A nanobody against a Solirubrobacterales PilZ domain-containing protein

An arginine flanked by a leucine and a valine marks this site on a PilZ domain-containing protein from Solirubrobacterales, a surface where charged and hydrophobic side chains lie side by side. All complexes described here are models, and all binding outcomes are predicted from them rather than measured.

Target sequence: MSVMAQSRAPKADVALSCILRRSVGSPIPAQTLEVGPRGMQVRSQRPLSLDETVGFELPDLGIRVCGRARVLRVDRSTVYALRFEGLPDPMIRRLHALATSRR

Starting nanobody: QVQLVESGGGLVQAGGSLRLSCAASGSSSIFSRMGWYRQAPGKQREVVATSTKGGYTNYADSVKGRFTISRDNDKNTVDLQMNNLKPEDTADYYCRALLEPEPFDFTEYWGQGTQVTVSS

Numbering runs sequentially along each chain, without an antibody scheme. Initially, binder CDR1 meets target Arg73, the framework touches target Leu50 and Asp51, and CDR3 reaches across the strands to the target's N-terminal loop. Each mutant is built on the running best and compared with it.

1. Carrying p.Glu102Pro/p.Phe106Arg, the binder is predicted to be greatly impaired. In CDR3, Glu102 hydrogen-bonds to the backbone of target Ala9, while Phe106 lies against target Leu72, Arg73 and Arg83. Proline cannot reproduce that bond, and arginine would bring positive charge among arginines. Either could explain why the mutant finds no reliable pose.

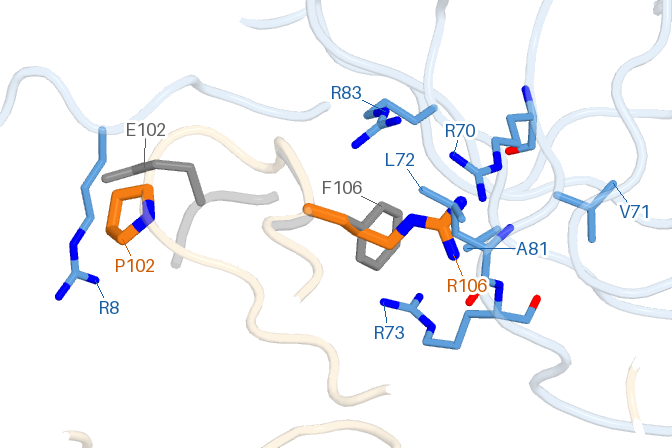
The p.Glu102Pro/p.Phe106Arg mutant on the earlier pose near target Arg8, Leu72 and Arg83, with old side chains gray, new ones orange and target residues blue. Dashes in these pictures mark polar contacts in a single prediction; the description keeps to bonds found in a majority of the models.

2. What p.Arg33Lys/p.Phe106Pro produces is weaker predicted binding. Arg33 in CDR1 hydrogen-bonds to the backbone of target Val74, and Phe106 uses its own backbone to bond to target Arg83. Lysine keeps the charge with different geometry, while proline constrains the main chain and may disturb the Arg83 bond. The mutant's placement is uncertain.

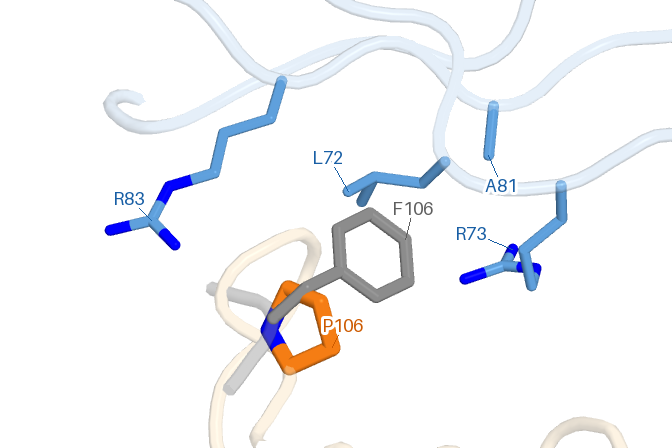
The p.Phe106Pro change beside target Leu72, Arg73, Ala81 and Arg83.

3. If you make p.Arg96Val/p.Pro103Gln, predicted binding drops steeply. Arg96, at the base of CDR3, forms a salt bridge with target Asp51 but also sits near the like charge of target Arg70. Pro103 rests on target Lys11, and replacing it may loosen the loop. With no dependable model, the two effects cannot be separated.

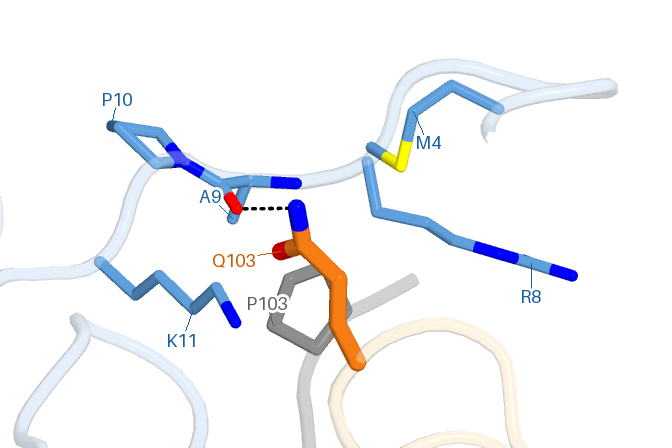
The p.Pro103Gln change near target Arg8, Ala9 and Lys11.

4. The pair p.Leu98Trp/p.Glu100Tyr greatly weakens predicted binding. In the running best, CDR3 Leu98 touches target Leu72 and Glu100 pairs with target Arg73. Tryptophan may crowd the first contact, and tyrosine gives up the charge behind the second. No convincing complex emerges.

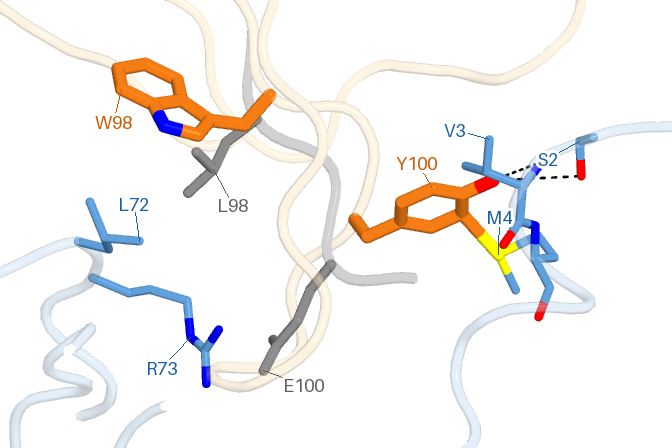
The p.Leu98Trp/p.Glu100Tyr changes with target Met4, Leu72 and Arg73.

5. Assuming the binder acquires p.Glu102Gln/p.Phe104Ile, the complex is expected to be far less stable. Phe104 nestles among target Glu34, Arg38, Gly39, Met40, Gln41 and Ala81, where a flat ring can approach the backbone closely. Branched isoleucine probably fits less well, although Glu102 also loses its charge near target Arg8. The binding mode is unresolved.

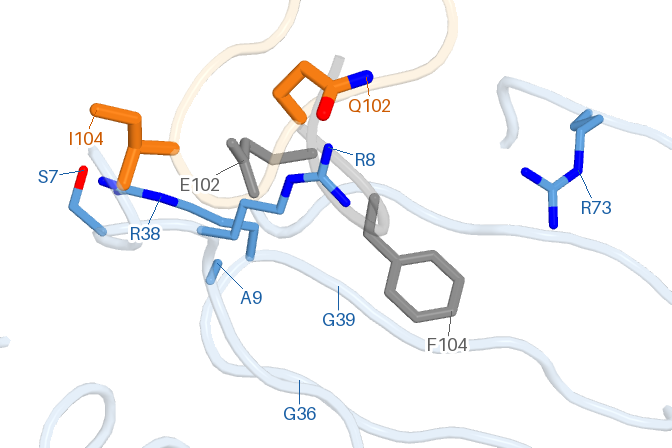
The p.Glu102Gln/p.Phe104Ile mutant overlaid on the earlier pose, near target Arg8, Ala9 and Gly39.

6. With p.Thr57Pro/p.Phe106Met, the binder is improved in predicted binding. Met106 retains the contacts with target Leu72 and Arg73 and the backbone bond to target Arg83, and adds target Ala81, perhaps because a flexible chain follows the surface better. Position 57 in CDR2 makes no lasting contact before or after, but could affect loop shape. Elsewhere, binder Arg33 gains a salt bridge to target Asp75 and binder Gln44 a hydrogen bond to target Ser49, while binder Tyr37 and Arg96 lose their bonds to target Asp51. Both changes are carried forward.

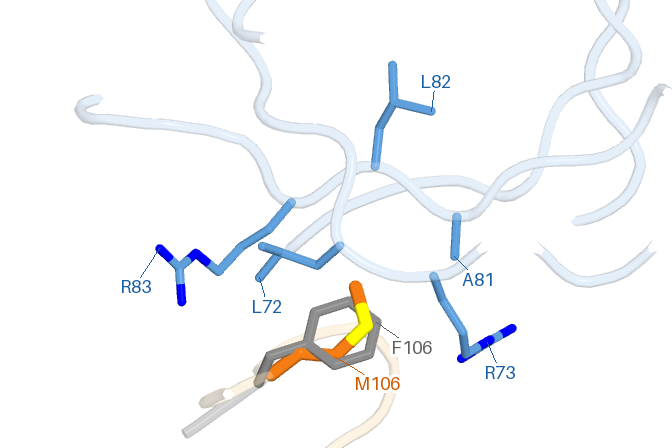
The p.Phe106Met change among target Leu72, Arg73, Ala81 and Arg83.

7. The result of p.Phe104Trp/p.Asp105Gln is much weaker computed binding, with no settled pose. Tryptophan stays aromatic but may be too large for the space Phe104 occupies beside target Gly39. Glutamine, meanwhile, removes the negative charge that Asp105 holds against target Arg38.

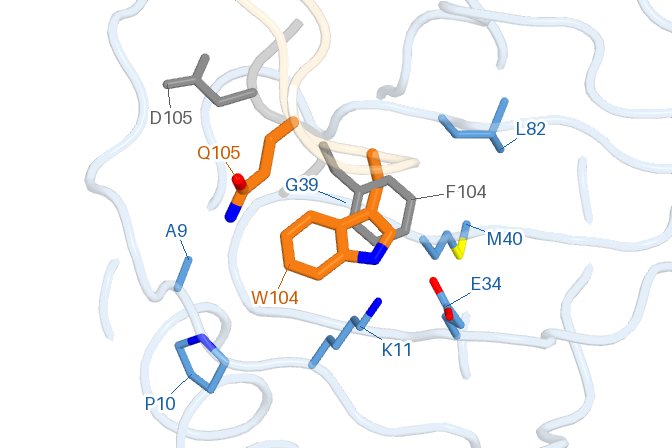
The p.Phe104Trp/p.Asp105Gln changes near target Glu34, Gly39 and Met40.

8. Make p.Phe104Gly/p.Met106Phe, and predicted binding falls sharply. Glycine removes the whole side chain that covers target Gly39, Met40 and Gln41, and the model cannot place the binder securely. Phenylalanine at 106 was already accommodated beside target Leu72 in the starting design, so the glycine is the likelier cause.

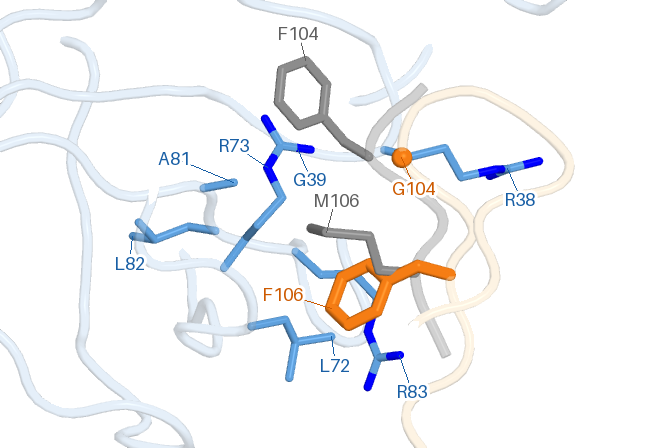
The p.Phe104Gly/p.Met106Phe mutant set on the earlier pose, with target Gly39, Leu72 and Arg83.

9. Introducing p.Pro103Met/p.Phe104Asn severely weakens modelled binding. Pro103 in the running best lies along target Arg8, Ala9 and Lys11, and may help position its neighbor's ring. Methionine relaxes that constraint, while small, polar asparagine offers little of the ring's packing surface. No trustworthy arrangement is found.

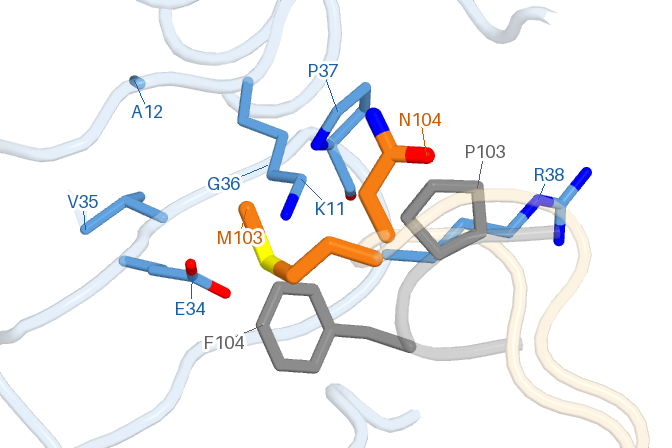
The p.Pro103Met/p.Phe104Asn changes near target Lys11, Glu34 and Arg38.

10. Should the binder acquire p.Leu98Lys/p.Pro101Lys, the predicted complex becomes much less stable. Leu98 now leans on target Arg73, and CDR3 Pro101 only grazes target Arg8. Each lysine would therefore arrive near an arginine, making repulsion a plausible explanation, though the mutant's pose is too doubtful to show it.

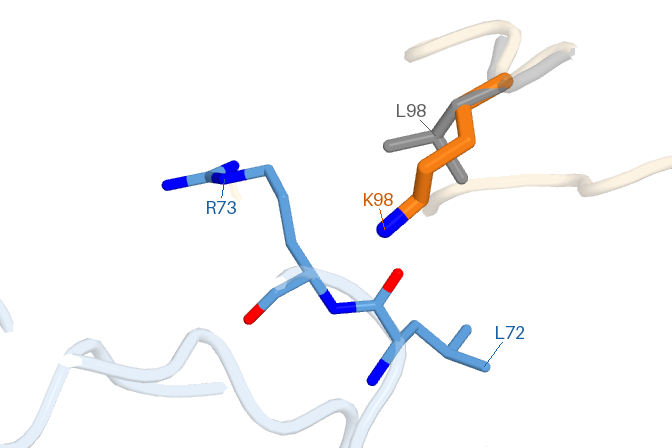
The p.Leu98Lys change, superimposed on the earlier pose, beside target Leu72 and Arg73.

11. Bearing p.Arg96Lys/p.Leu98Glu, the binder is badly impaired in predicted binding and has no well-defined pose. Lysine conserves the charge of Arg96, which here hydrogen-bonds to the backbone of target Leu72. Glutamate might seem a good partner for target Arg73, but it replaces a nonpolar contact and may be costly to bury.

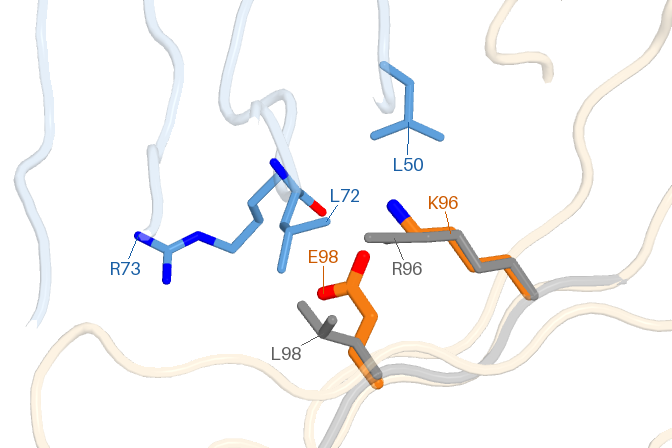
The p.Arg96Lys/p.Leu98Glu mutant placed on the earlier pose, near target Leu50, Leu72 and Arg73.

12. What p.Arg96Gly/p.Pro101Tyr yields is much tighter predicted binding. The local contacts do not explain it: Gly96 gives up the bond to target Leu72, and Tyr101 merely brushes target Arg8, as proline did. The gains appear in CDR1, where Ser32 now packs against and hydrogen-bonds to target Arg73. Binder Arg33 bonds to the Leu72 backbone, losing both its salt bridge to target Asp75 and its like-charge approach to Arg73. Removing the bulky Arg96 may let CDR1 settle differently. This mutant becomes the running best.

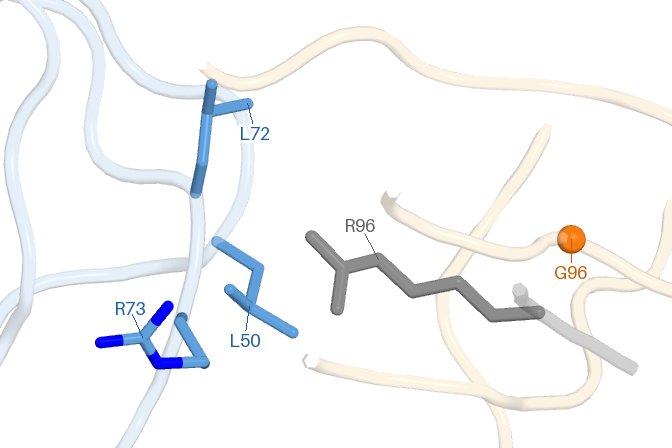
The p.Arg96Gly change near target Leu50, Leu72 and Arg73.

13. If you make p.Arg33Ser/p.Gly96Lys, predicted binding goes up. Ser33 loses the bond to target Leu72 but still touches target Arg73, without bringing a positive charge. Where glycine made no steady contact, Lys96 forms a salt bridge with target Asp51, albeit near target Arg70. Binder Tyr37 regains its hydrogen bond to Asp51, and binder Glu108 pairs with target Arg83. The charge seems better placed at 96, and both changes are kept. Lysine's presence here also casts suspicion on Glu98 in mutant 11, though the backgrounds differ.

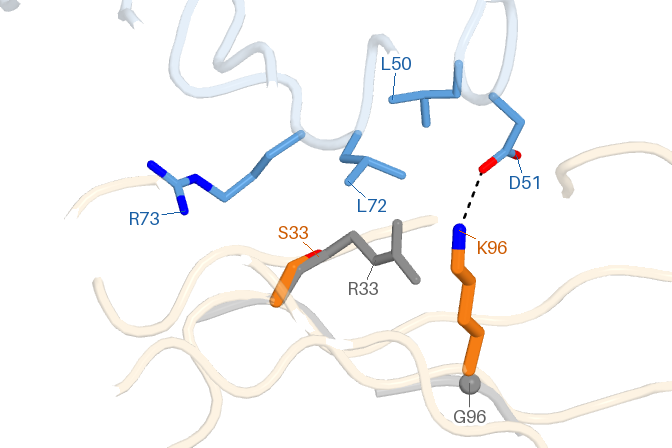
The p.Arg33Ser/p.Gly96Lys changes with target Asp51, Leu72 and Arg73.

14. The double reversion p.Tyr101Pro/p.Met106Phe leaves predicted binding essentially unchanged. Position 101 skims target Arg8 either way. Phe106 keeps target Leu72, Ala81 and the backbone bond to Arg83, trading packing on target Leu82 and Arg83 for Arg73. Unless their effects cancel, both positions appear to accept either residue in this background. The running best stands.

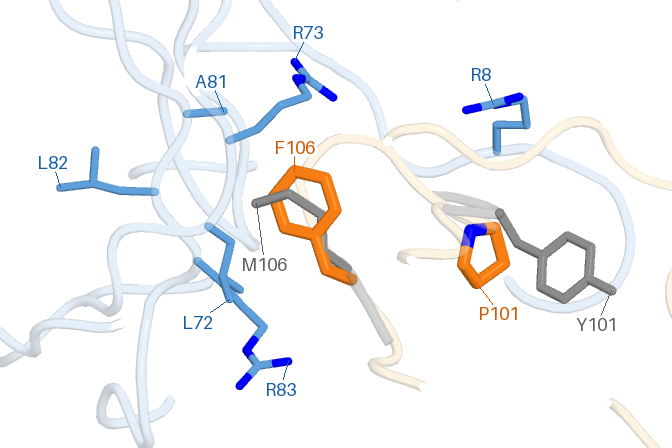
The p.Tyr101Pro/p.Met106Phe changes near target Arg8, Leu72, Ala81 and Arg83.

15. Assuming the binder takes on p.Ser32Met/p.Phe104Arg, the complex is predicted to be far less stable. Methionine lacks the hydroxyl that Ser32 can offer target Arg73. Arginine replaces the ring over target Gly39 with a positive charge close to target Arg38. Both could hurt, and the mutant cannot be positioned with any assurance.

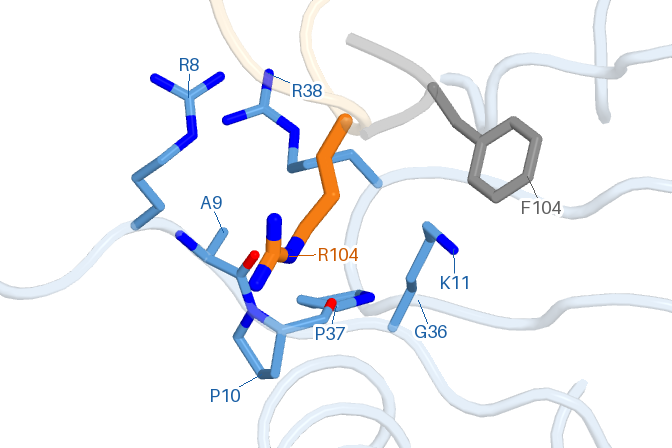
The p.Phe104Arg change, mapped onto the earlier pose, near target Lys11, Gly36 and Arg38.

16. Carrying p.Thr52Leu/p.Leu98Lys, the binder is expected to be greatly impaired. Thr52 in CDR2 touches target Arg73, where the larger leucine may not fit. Lysine again displaces Leu98, now back on target Leu72, and again no credible pose results, consistent with a preference for a modest hydrophobic side chain there.

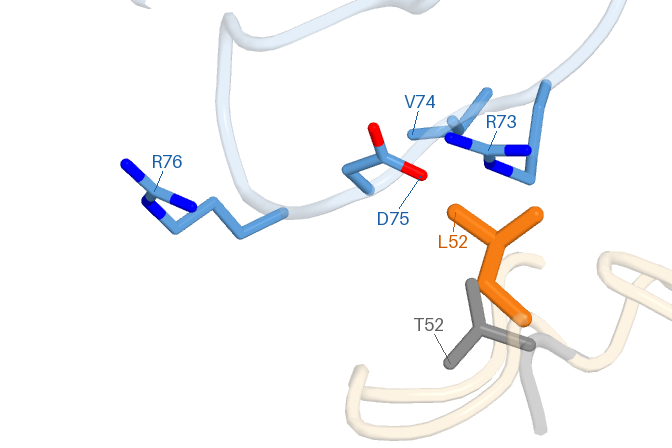
The p.Thr52Leu change, shown on the earlier pose, beside target Arg73, Val74 and Asp75.

17. What p.Phe104Met/p.Asp105Thr produces is weaker predicted binding. Met104 touches the same target residues as phenylalanine and even adds a main-chain hydrogen bond with target Gly39. Thr105 still contacts target Arg38 but loses the salt bridge Asp105 makes. Binder Glu102 also loses its bond to target Ala9, and binder Glu100 approaches the like charge of target Glu34. Methionine can evidently occupy the site in the model, so the lost charge pair may account for part of the decline.

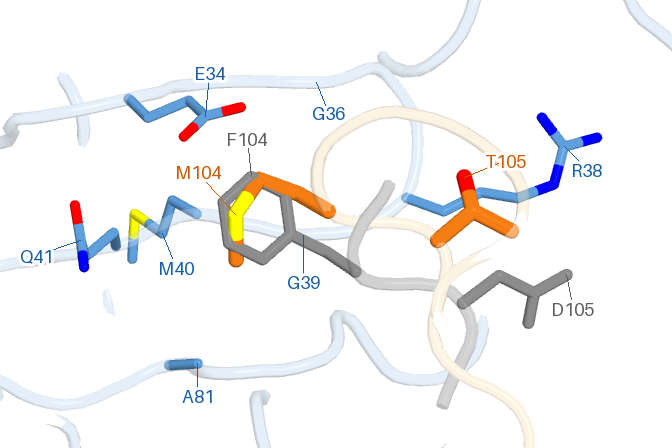
The p.Phe104Met/p.Asp105Thr changes among target Glu34, Arg38, Gly39 and Gln41.

The best design overall is mutant 13, which differs from the start by p.Arg33Ser/p.Thr57Pro/p.Arg96Lys/p.Pro101Tyr/p.Phe106Met. Its interface is modelled with confidence, and its predicted binding is far better than that of the starting nanobody.

Final sequence: QVQLVESGGGLVQAGGSLRLSCAASGSSSIFSSMGWYRQAPGKQREVVATSTKGGYPNYADSVKGRFTISRDNDKNTVDLQMNNLKPEDTADYYCKALLEYEPFDMTEYWGQGTQVTVSS

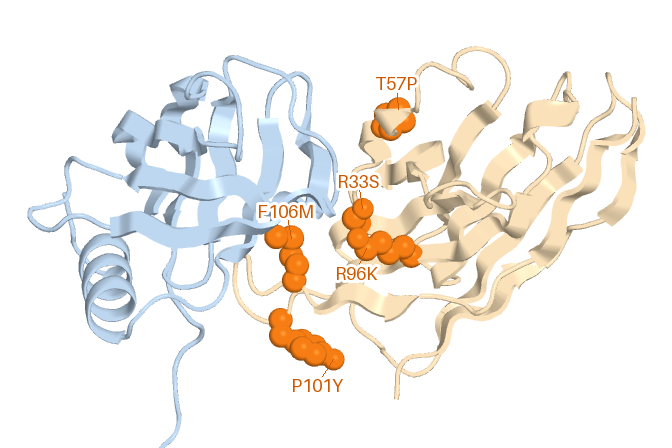
The whole final complex, with the target pale blue, the binder pale orange and side chains that differ from the start as orange spheres.

Because the changes came in pairs, the preferences at single positions are inferences. The predictions favor a hydrophobic core in CDR3: phenylalanine at 104 against target Gly39, Met40 and Gln41, leucine at 98 against target Leu72, and methionine or phenylalanine at 106, with its backbone bonded to target Arg83. Proline at 103 is worth keeping, while 101 accepts proline or tyrosine.

Around this core, they favor acidic side chains facing the target's arginines: binder Glu100 for Arg73, Asp105 for Arg38, and Glu108 for Arg70 and Arg83. Small polar binder residues at 32, 33 and 52 suit target Arg73, and binder Lys96 and Tyr37 suit target Asp51. Binder Glu102 holds the backbone of target Ala9, and binder Tyr56, never varied, covers target Val74 to Arg76. The predictions argue against replacing Phe104, putting charge or extra bulk at 98, placing arginine or proline at 106, and giving up the acids that pair with the target's arginines.